Researcher: The target is a SPOR domain-containing protein from Comamonadaceae: MTSNANNHSIAIGKYLVSPFSRQLADGQYAASVSIRSGRGSASTDRVMRFKGSFFSENAAHLYAREQGLVWVSESRQPAASRMSLAC

The starting binder is an antibody Fv: VH: DVKLVESGGGLVKPGGSLKLSCAASGFTISSYYMSWVRQTPEKRLEWVAIIWALSGQKYYSDSVKGRFTISRDNAKNTLYLQMSSLKSEDTAMYYCTRIDIKPLENKIKIYWGQGTSVTVSS VL: DIQMTQSPASLSASVGETVTITCRASGNANDNVAWYQQKQGKSPQLLVYNADSLADGVPSRFSGSGSGTQYSLKINSLQPEDFGSYYCQHLTLDLSTFGGGTKLEIK

Folding the sequences together gives this model.
């Protein structure tokens, strides 16, 4: 099982958003995203694993990237409560 | 209030073209996953196409790939389905949908329009 | 593609009875299964998502269950307003398929 993140990662401010996919036993893909900030041993890494599956690896990567970007956007708001794309 | 209103359906000959519209009100269309689902005269439901929220990534069912194009006009807050090379099996009621996904809460809501009818007939 | 085989195609039951509608997926659906009710002349309405999560405003007599390739919608204590058609769906954001539907008639 392989994860491929390097061509889809995005740096935004102090954050590095790295989407991942994992092939499931049935050939579909699960999506997750790593959001890293900081340097060296002081870095932090938030991982979000998404329920559901995708038929293509590219769809899983794009979904993970999109959700990571949403998270970063909400984290930069001073008075933010978390806001979904639906709201 | 969330409202989805489809229009642009009608009678069209095989091989013809038709553009469906879905006017959205009560929300910003680019913030949500939007799709087209159709219902055949035999009452089967068939997914047609989806356009993703922010990115605008598009996916199509195999039955319409290469013939149909989903798109949106964010300034008009309107979703479109451009249909070309129409076949008799494309005869259906076409519904516009909004798919709400709250991934951290793992919650889904789906809103449906009332539909617009397309008949492909000689 | 994952095909959804829904059964039965039609079903007749009395008010107060409990009915179960099933969908078998051609491969693991990973709980990405939704259920819809469609009343005559209306668009479909979501009942259940993620196999077993009840949509907002749906009466608790409806419930979803299942995993892997087998999924069910159960309606306890049928009411007159429950007749209509029911559909399962394998729902992903890049491909989706529906079951063939079940017409539920109340005796």

Where do they meet?

Modeller: Numbering each chain sequentially, the heavy loops mainly cover a target helix bearing A59, L62, Y63 and E66. The light loops meet target D26 and the loop around F54 and F55. These structures, and every effect on binding we discuss, are computer predictions, not laboratory measurements.

Researcher: Round one pairs heavy Y59W with light N32L. The tyrosine rests on target A59; the asparagine touches target G52 and hydrogen-bonds to S53. Keep, cut, or indifferent?

Modeller: Cut; predicted binding worsens. No reliable pose emerges. Leucine cannot make that hydrogen bond and tryptophan may be too bulky, but either could be responsible.

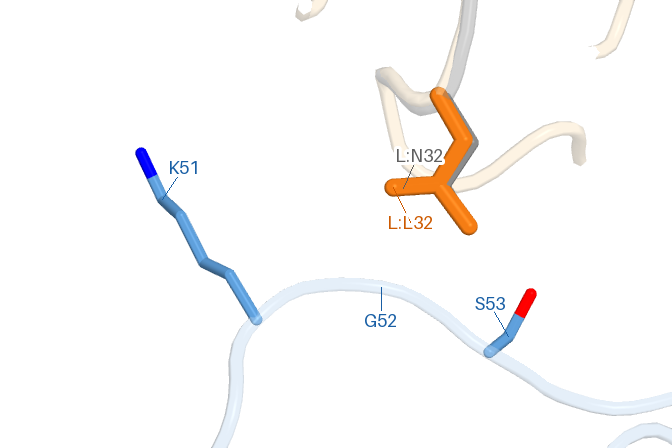
Light N32L laid onto the earlier pose near target K51, G52 and S53, with the old side chain gray, the new orange and the target blue. The close-ups each come from a single predicted structure, whose polar contacts are dashed; the text follows the consensus of the predictions, so the two can differ.

Researcher: Heavy Y32 has no steady target contact. How's binding affected by heavy Y32F together with heavy Y59L, beside target A59?

Modeller: Negatively, by prediction, and the pose is uncertain. Leucine may cover A59 less well than a flat ring, though its effect isn't isolated.

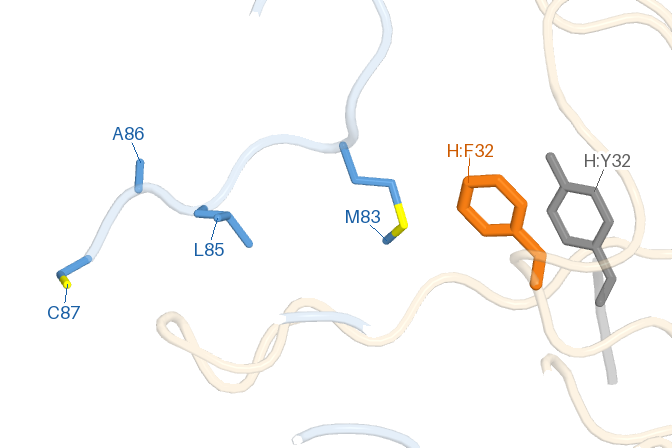
Heavy Y32F with target M83, L85, A86 and C87.

Researcher: Assume light N32Y alone replaces the asparagine at target G52 and S53. Is binding predicted to drop?

Modeller: No, it's predicted to stay about level. Tyrosine lies against target K51, G52 and S53, and heavy L104 picks up target F50. Extra packing may offset the lost hydrogen bond. The starting design remains the current lead.

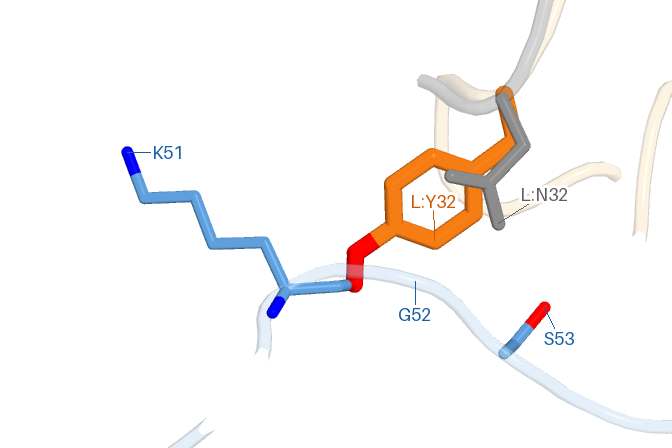
Light N32Y with target K51, G52 and S53.

Researcher: Heavy S55 hydrogen-bonds to target E66 through backbone and side chain, and heavy I101 grazes target Y63. Which direction does affinity move with heavy S55K and I101Q?

Modeller: Downward, as modelled, with no dependable pose. Lysine offers E66 an opposite charge but may not fit in serine's place, while glutamine may suit the Y63 ring less than a hydrophobic side chain does.

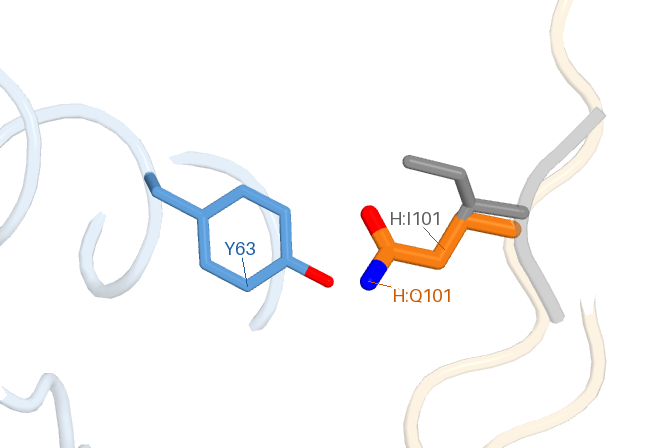
Heavy I101Q with target Y63.

Researcher: Light D94 touches target F54, F55 and A59 and hydrogen-bonds to the F55 and S56 backbone. After light D94I plus heavy Y59Q, also at target A59, does the antibody bind more or less avidly?

Modeller: Less avidly, the prediction suggests. The pose is unresolved, but isoleucine cannot accept those hydrogen bonds and glutamine lacks tyrosine's ring. Either loss might matter.

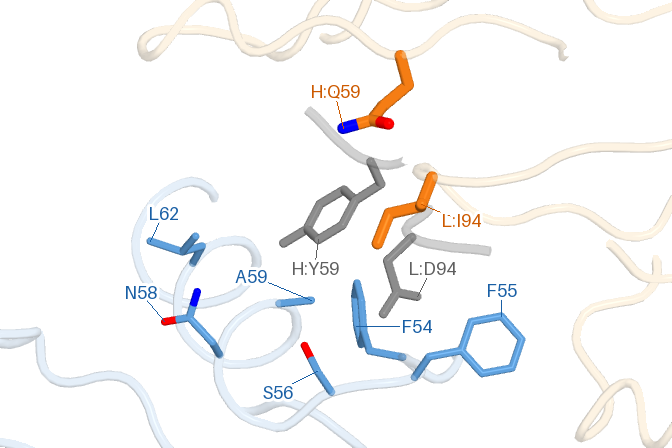
Light D94I and heavy Y59Q with target F54, F55, S56 and A59.

Researcher: Light N50 makes no consistent target contact. What's your call on light N50D?

Modeller: Keep; predicted binding improves, and this becomes the current lead. The aspartate only brushes target K51. Attraction between opposite charges is a plausible reason, since it needs no tight packing.

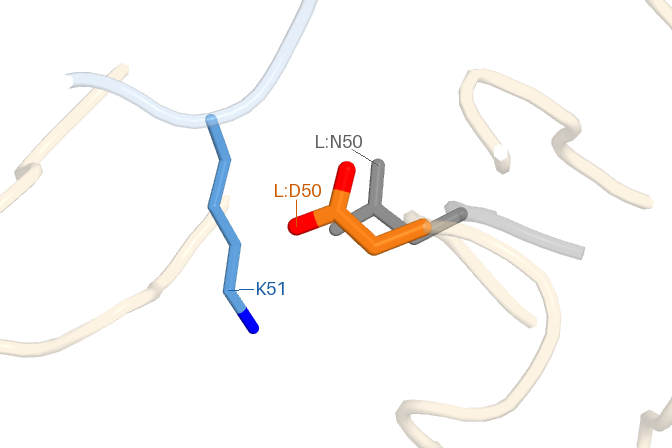
Light N50D with target K51.

Researcher: Heavy Q57 leans on target L62. How does heavy Q57I affect binding?

Modeller: Very negatively, as computed, leaving no trustworthy pose. Isoleucine looks a natural partner for leucine, so the contacts don't explain this. Perhaps the position needs glutamine's reach or polar tip.

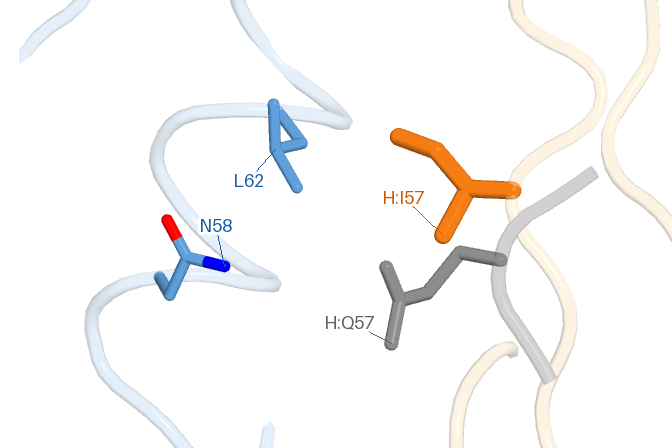
Heavy Q57I with target N58 and L62.

Researcher: Heavy Y33 sits against target Y63 and hydrogen-bonds to E66. Suppose heavy Y33F comes with light D50N, removing the charge near target K51. Is binding predicted to drop?

Modeller: Yes, it's predicted to drop sharply, and the placement is unclear. The reversion undoes an earlier gain, so I can't say how much the missing tyrosine hydroxyl adds to the loss.

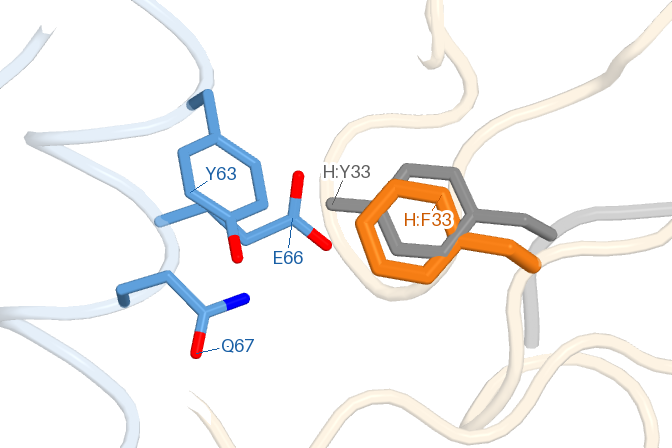
Heavy Y33F with target Y63, E66 and Q67.

Researcher: Heavy Y33H changes that same tyrosine, and light L93F changes a leucine now touching target F54 and Y63. Which way does affinity move with both?

Modeller: Steeply downward in the prediction, without a settled pose. Both positions meet target Y63, so a smaller ring at one and more bulk at the other may spoil the fit around it.

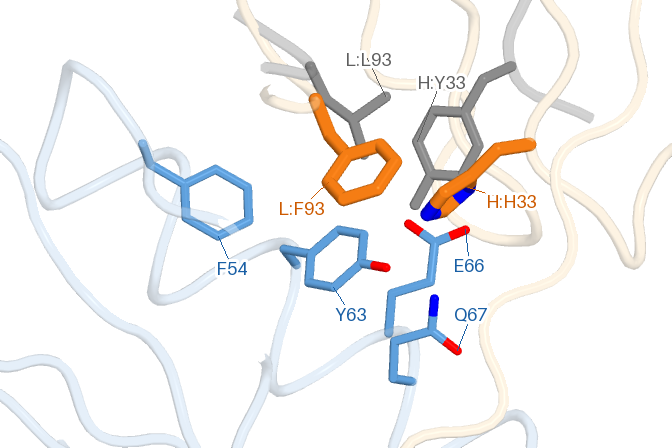
Heavy Y33H and light L93F with target F54, Y63, E66 and Q67.

Researcher: Heavy A53 just reaches target E66, and heavy L104 now lies on target M48 and W71. After heavy A53P and L104M, is binding more or less avid?

Modeller: More avid, as modelled; both join the current lead. Proline skims target E66 and L85, methionine retains only M48, and heavy Y33 loses its hydrogen bond to E66. Those contacts don't explain the gain. Proline might steady its loop, or flexible methionine might fit better.

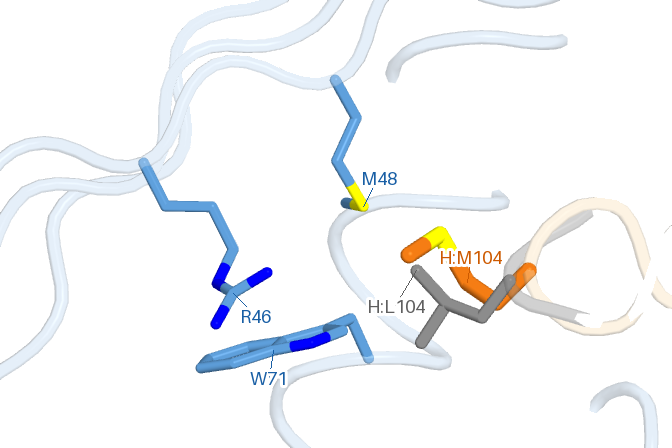
Heavy L104M with target R46, M48 and W71.

Researcher: This round combines heavy Y59M and I101A, changing the ring on target A59 and the glancing contact with target Y63. Keep, cut, or indifferent?

Modeller: Cut; predicted binding worsens greatly. With no credible pose, I can only infer that losing the ring, shortening the isoleucine, or both leaves the helix poorly covered.

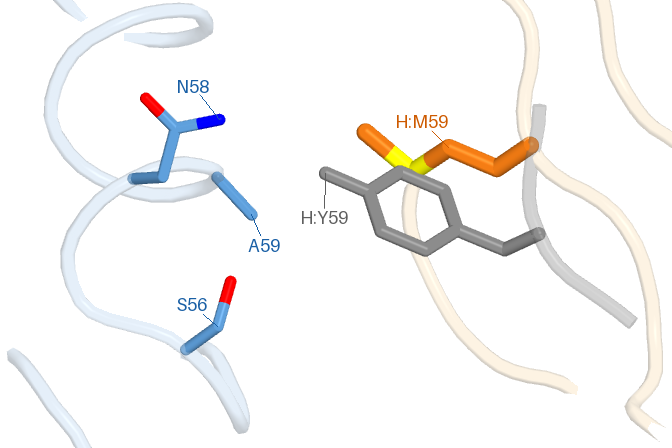
Heavy Y59M with target S56, N58 and A59.

Researcher: Heavy P53 lightly touches target E66 and L85. How's binding affected by heavy P53E?

Modeller: Negatively, by a large predicted margin. Glutamate hydrogen-bonds to target Q67, and heavy Y33 regains its bond to target E66, but the new negative charge sits close to E66. Repulsion, perhaps with lost loop rigidity, probably outweighs those bonds.

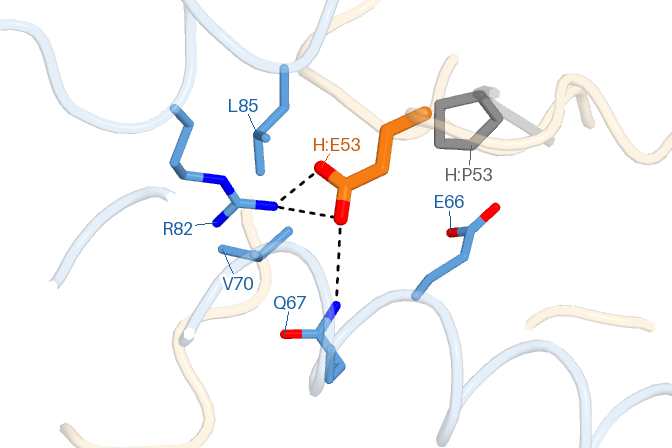
Heavy P53E with target E66, Q67 and L85.

Researcher: Heavy W52 started out against target F54, A59, L62 and Y63. Light N28 touches target D26, with a backbone hydrogen bond to target Q28. Assuming heavy W52F and light N28T, should binding drop?

Modeller: No, it's predicted to rise, and both enter the current lead. Phenylalanine keeps A59 and L62, while threonine only grazes D26 and Q28. Heavy L54 and S55 release target E66, but heavy Y33 hydrogen-bonds to it and heavy P53 settles against it. Heavy Q57 also gains a hydrogen bond to target N58. The smaller ring may let the loop reseat, though credit belongs to the pair.

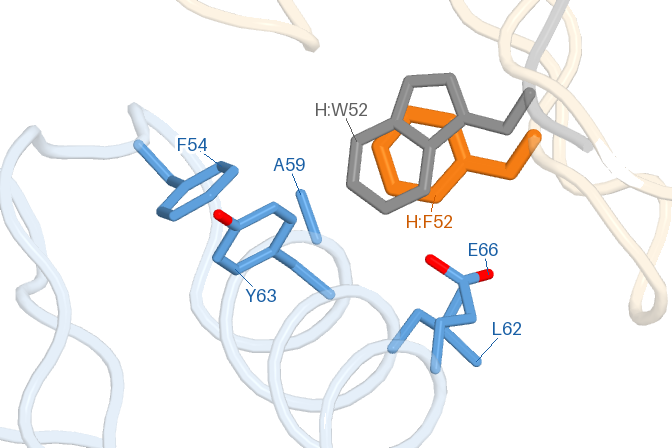
Heavy W52F with target F54, A59, L62, Y63 and E66.

Researcher: Light T92 nestles against target S53 and F55. After light T92S, does the antibody bind more or less avidly?

Modeller: Apparently neither; predicted binding looks unchanged, so the current lead keeps threonine. Serine holds F55 and hydrogen-bonds to the S53 backbone, and light I2 regains contact with F55. These may compensate for the missing methyl group.

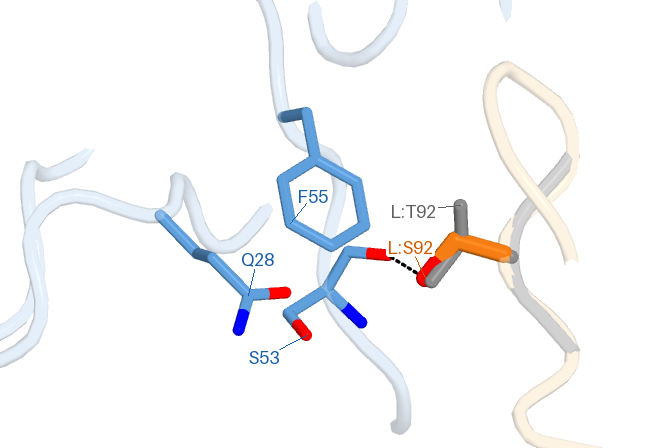
Light T92S with target Q28, S53 and F55.

Researcher: Light N30 hydrogen-bonds to target D26. Light D94 retains its contacts around target F55 and now also bonds to the S56 side chain. Where does affinity go with light N30R and D94L?

Modeller: Far downward, by prediction. Arginine forms a salt bridge with D26 and a hydrogen bond to target S53, but leucine keeps only target A59. The heavy chain shifts too: its Y33 bonds to target Q67 instead of E66, its F52 leaves target A59 for E66, and its Q57 loses target N58. Losing aspartate's hold on the loop is the likelier cause, though untested alone.

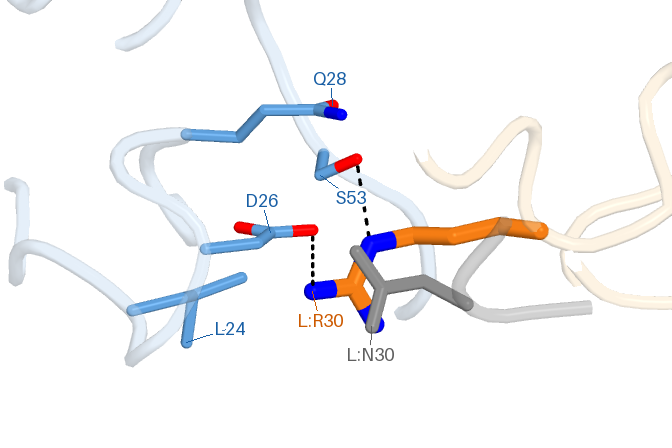
Light N30R with target L24, D26, Q28 and S53.

Researcher: Which design comes out best overall?

Modeller: The one carrying heavy W52F, A53P and L104M with light N28T and N50D. It is predicted to bind far better than the start, with a confidently modelled interface: VH: DVKLVESGGGLVKPGGSLKLSCAASGFTISSYYMSWVRQTPEKRLEWVAIIFPLSGQKYYSDSVKGRFTISRDNAKNTLYLQMSSLKSEDTAMYYCTRIDIKPMENKIKIYWGQGTSVTVSS VL: DIQMTQSPASLSASVGETVTITCRASGTANDNVAWYQQKQGKSPQLLVYDADSLADGVPSRFSGSGSGTQYSLKINSLQPEDFGSYYCQHLTLDLSTFGGGTKLEIK

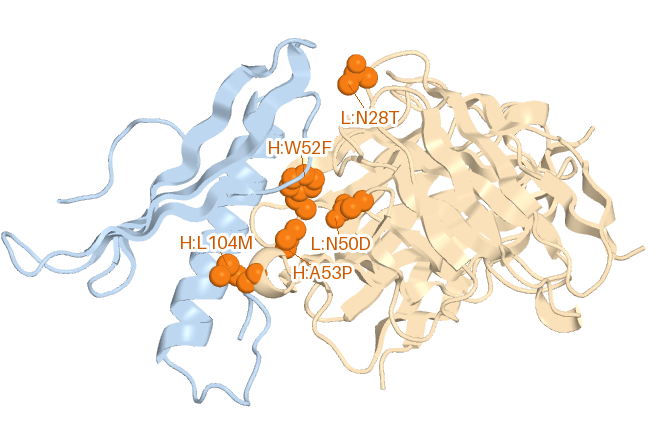
The whole final complex, with the target pale blue, the binder pale orange and side chains that differ from the start as orange spheres.

Researcher: So what does this target want from a binder?

Modeller: At the target loop, the predictions favor aspartate at light 94, bonding to the backbone of F55 and S56, with light H90, T92 and L95 around the F55 ring. They also favor an acid at light 50 near target K51. Light 32 tolerates tyrosine, and light 92 serine.

Along the helix, they favor glutamine at heavy 57, tyrosines at heavy 33 and 59, and hydrophobic heavy I101 and light L93 against target Y63. Heavy F52 and P53 suit this face, and heavy M104 meets target M48.

They argue against an acid at heavy 53 beside target E66, isoleucine at heavy 57, and hydrophobic replacements at light 94. Many of these preferences, including light D94 and both tyrosines, rest only on paired mutations. A new hydrogen bond or salt bridge is no guarantee of better predicted binding.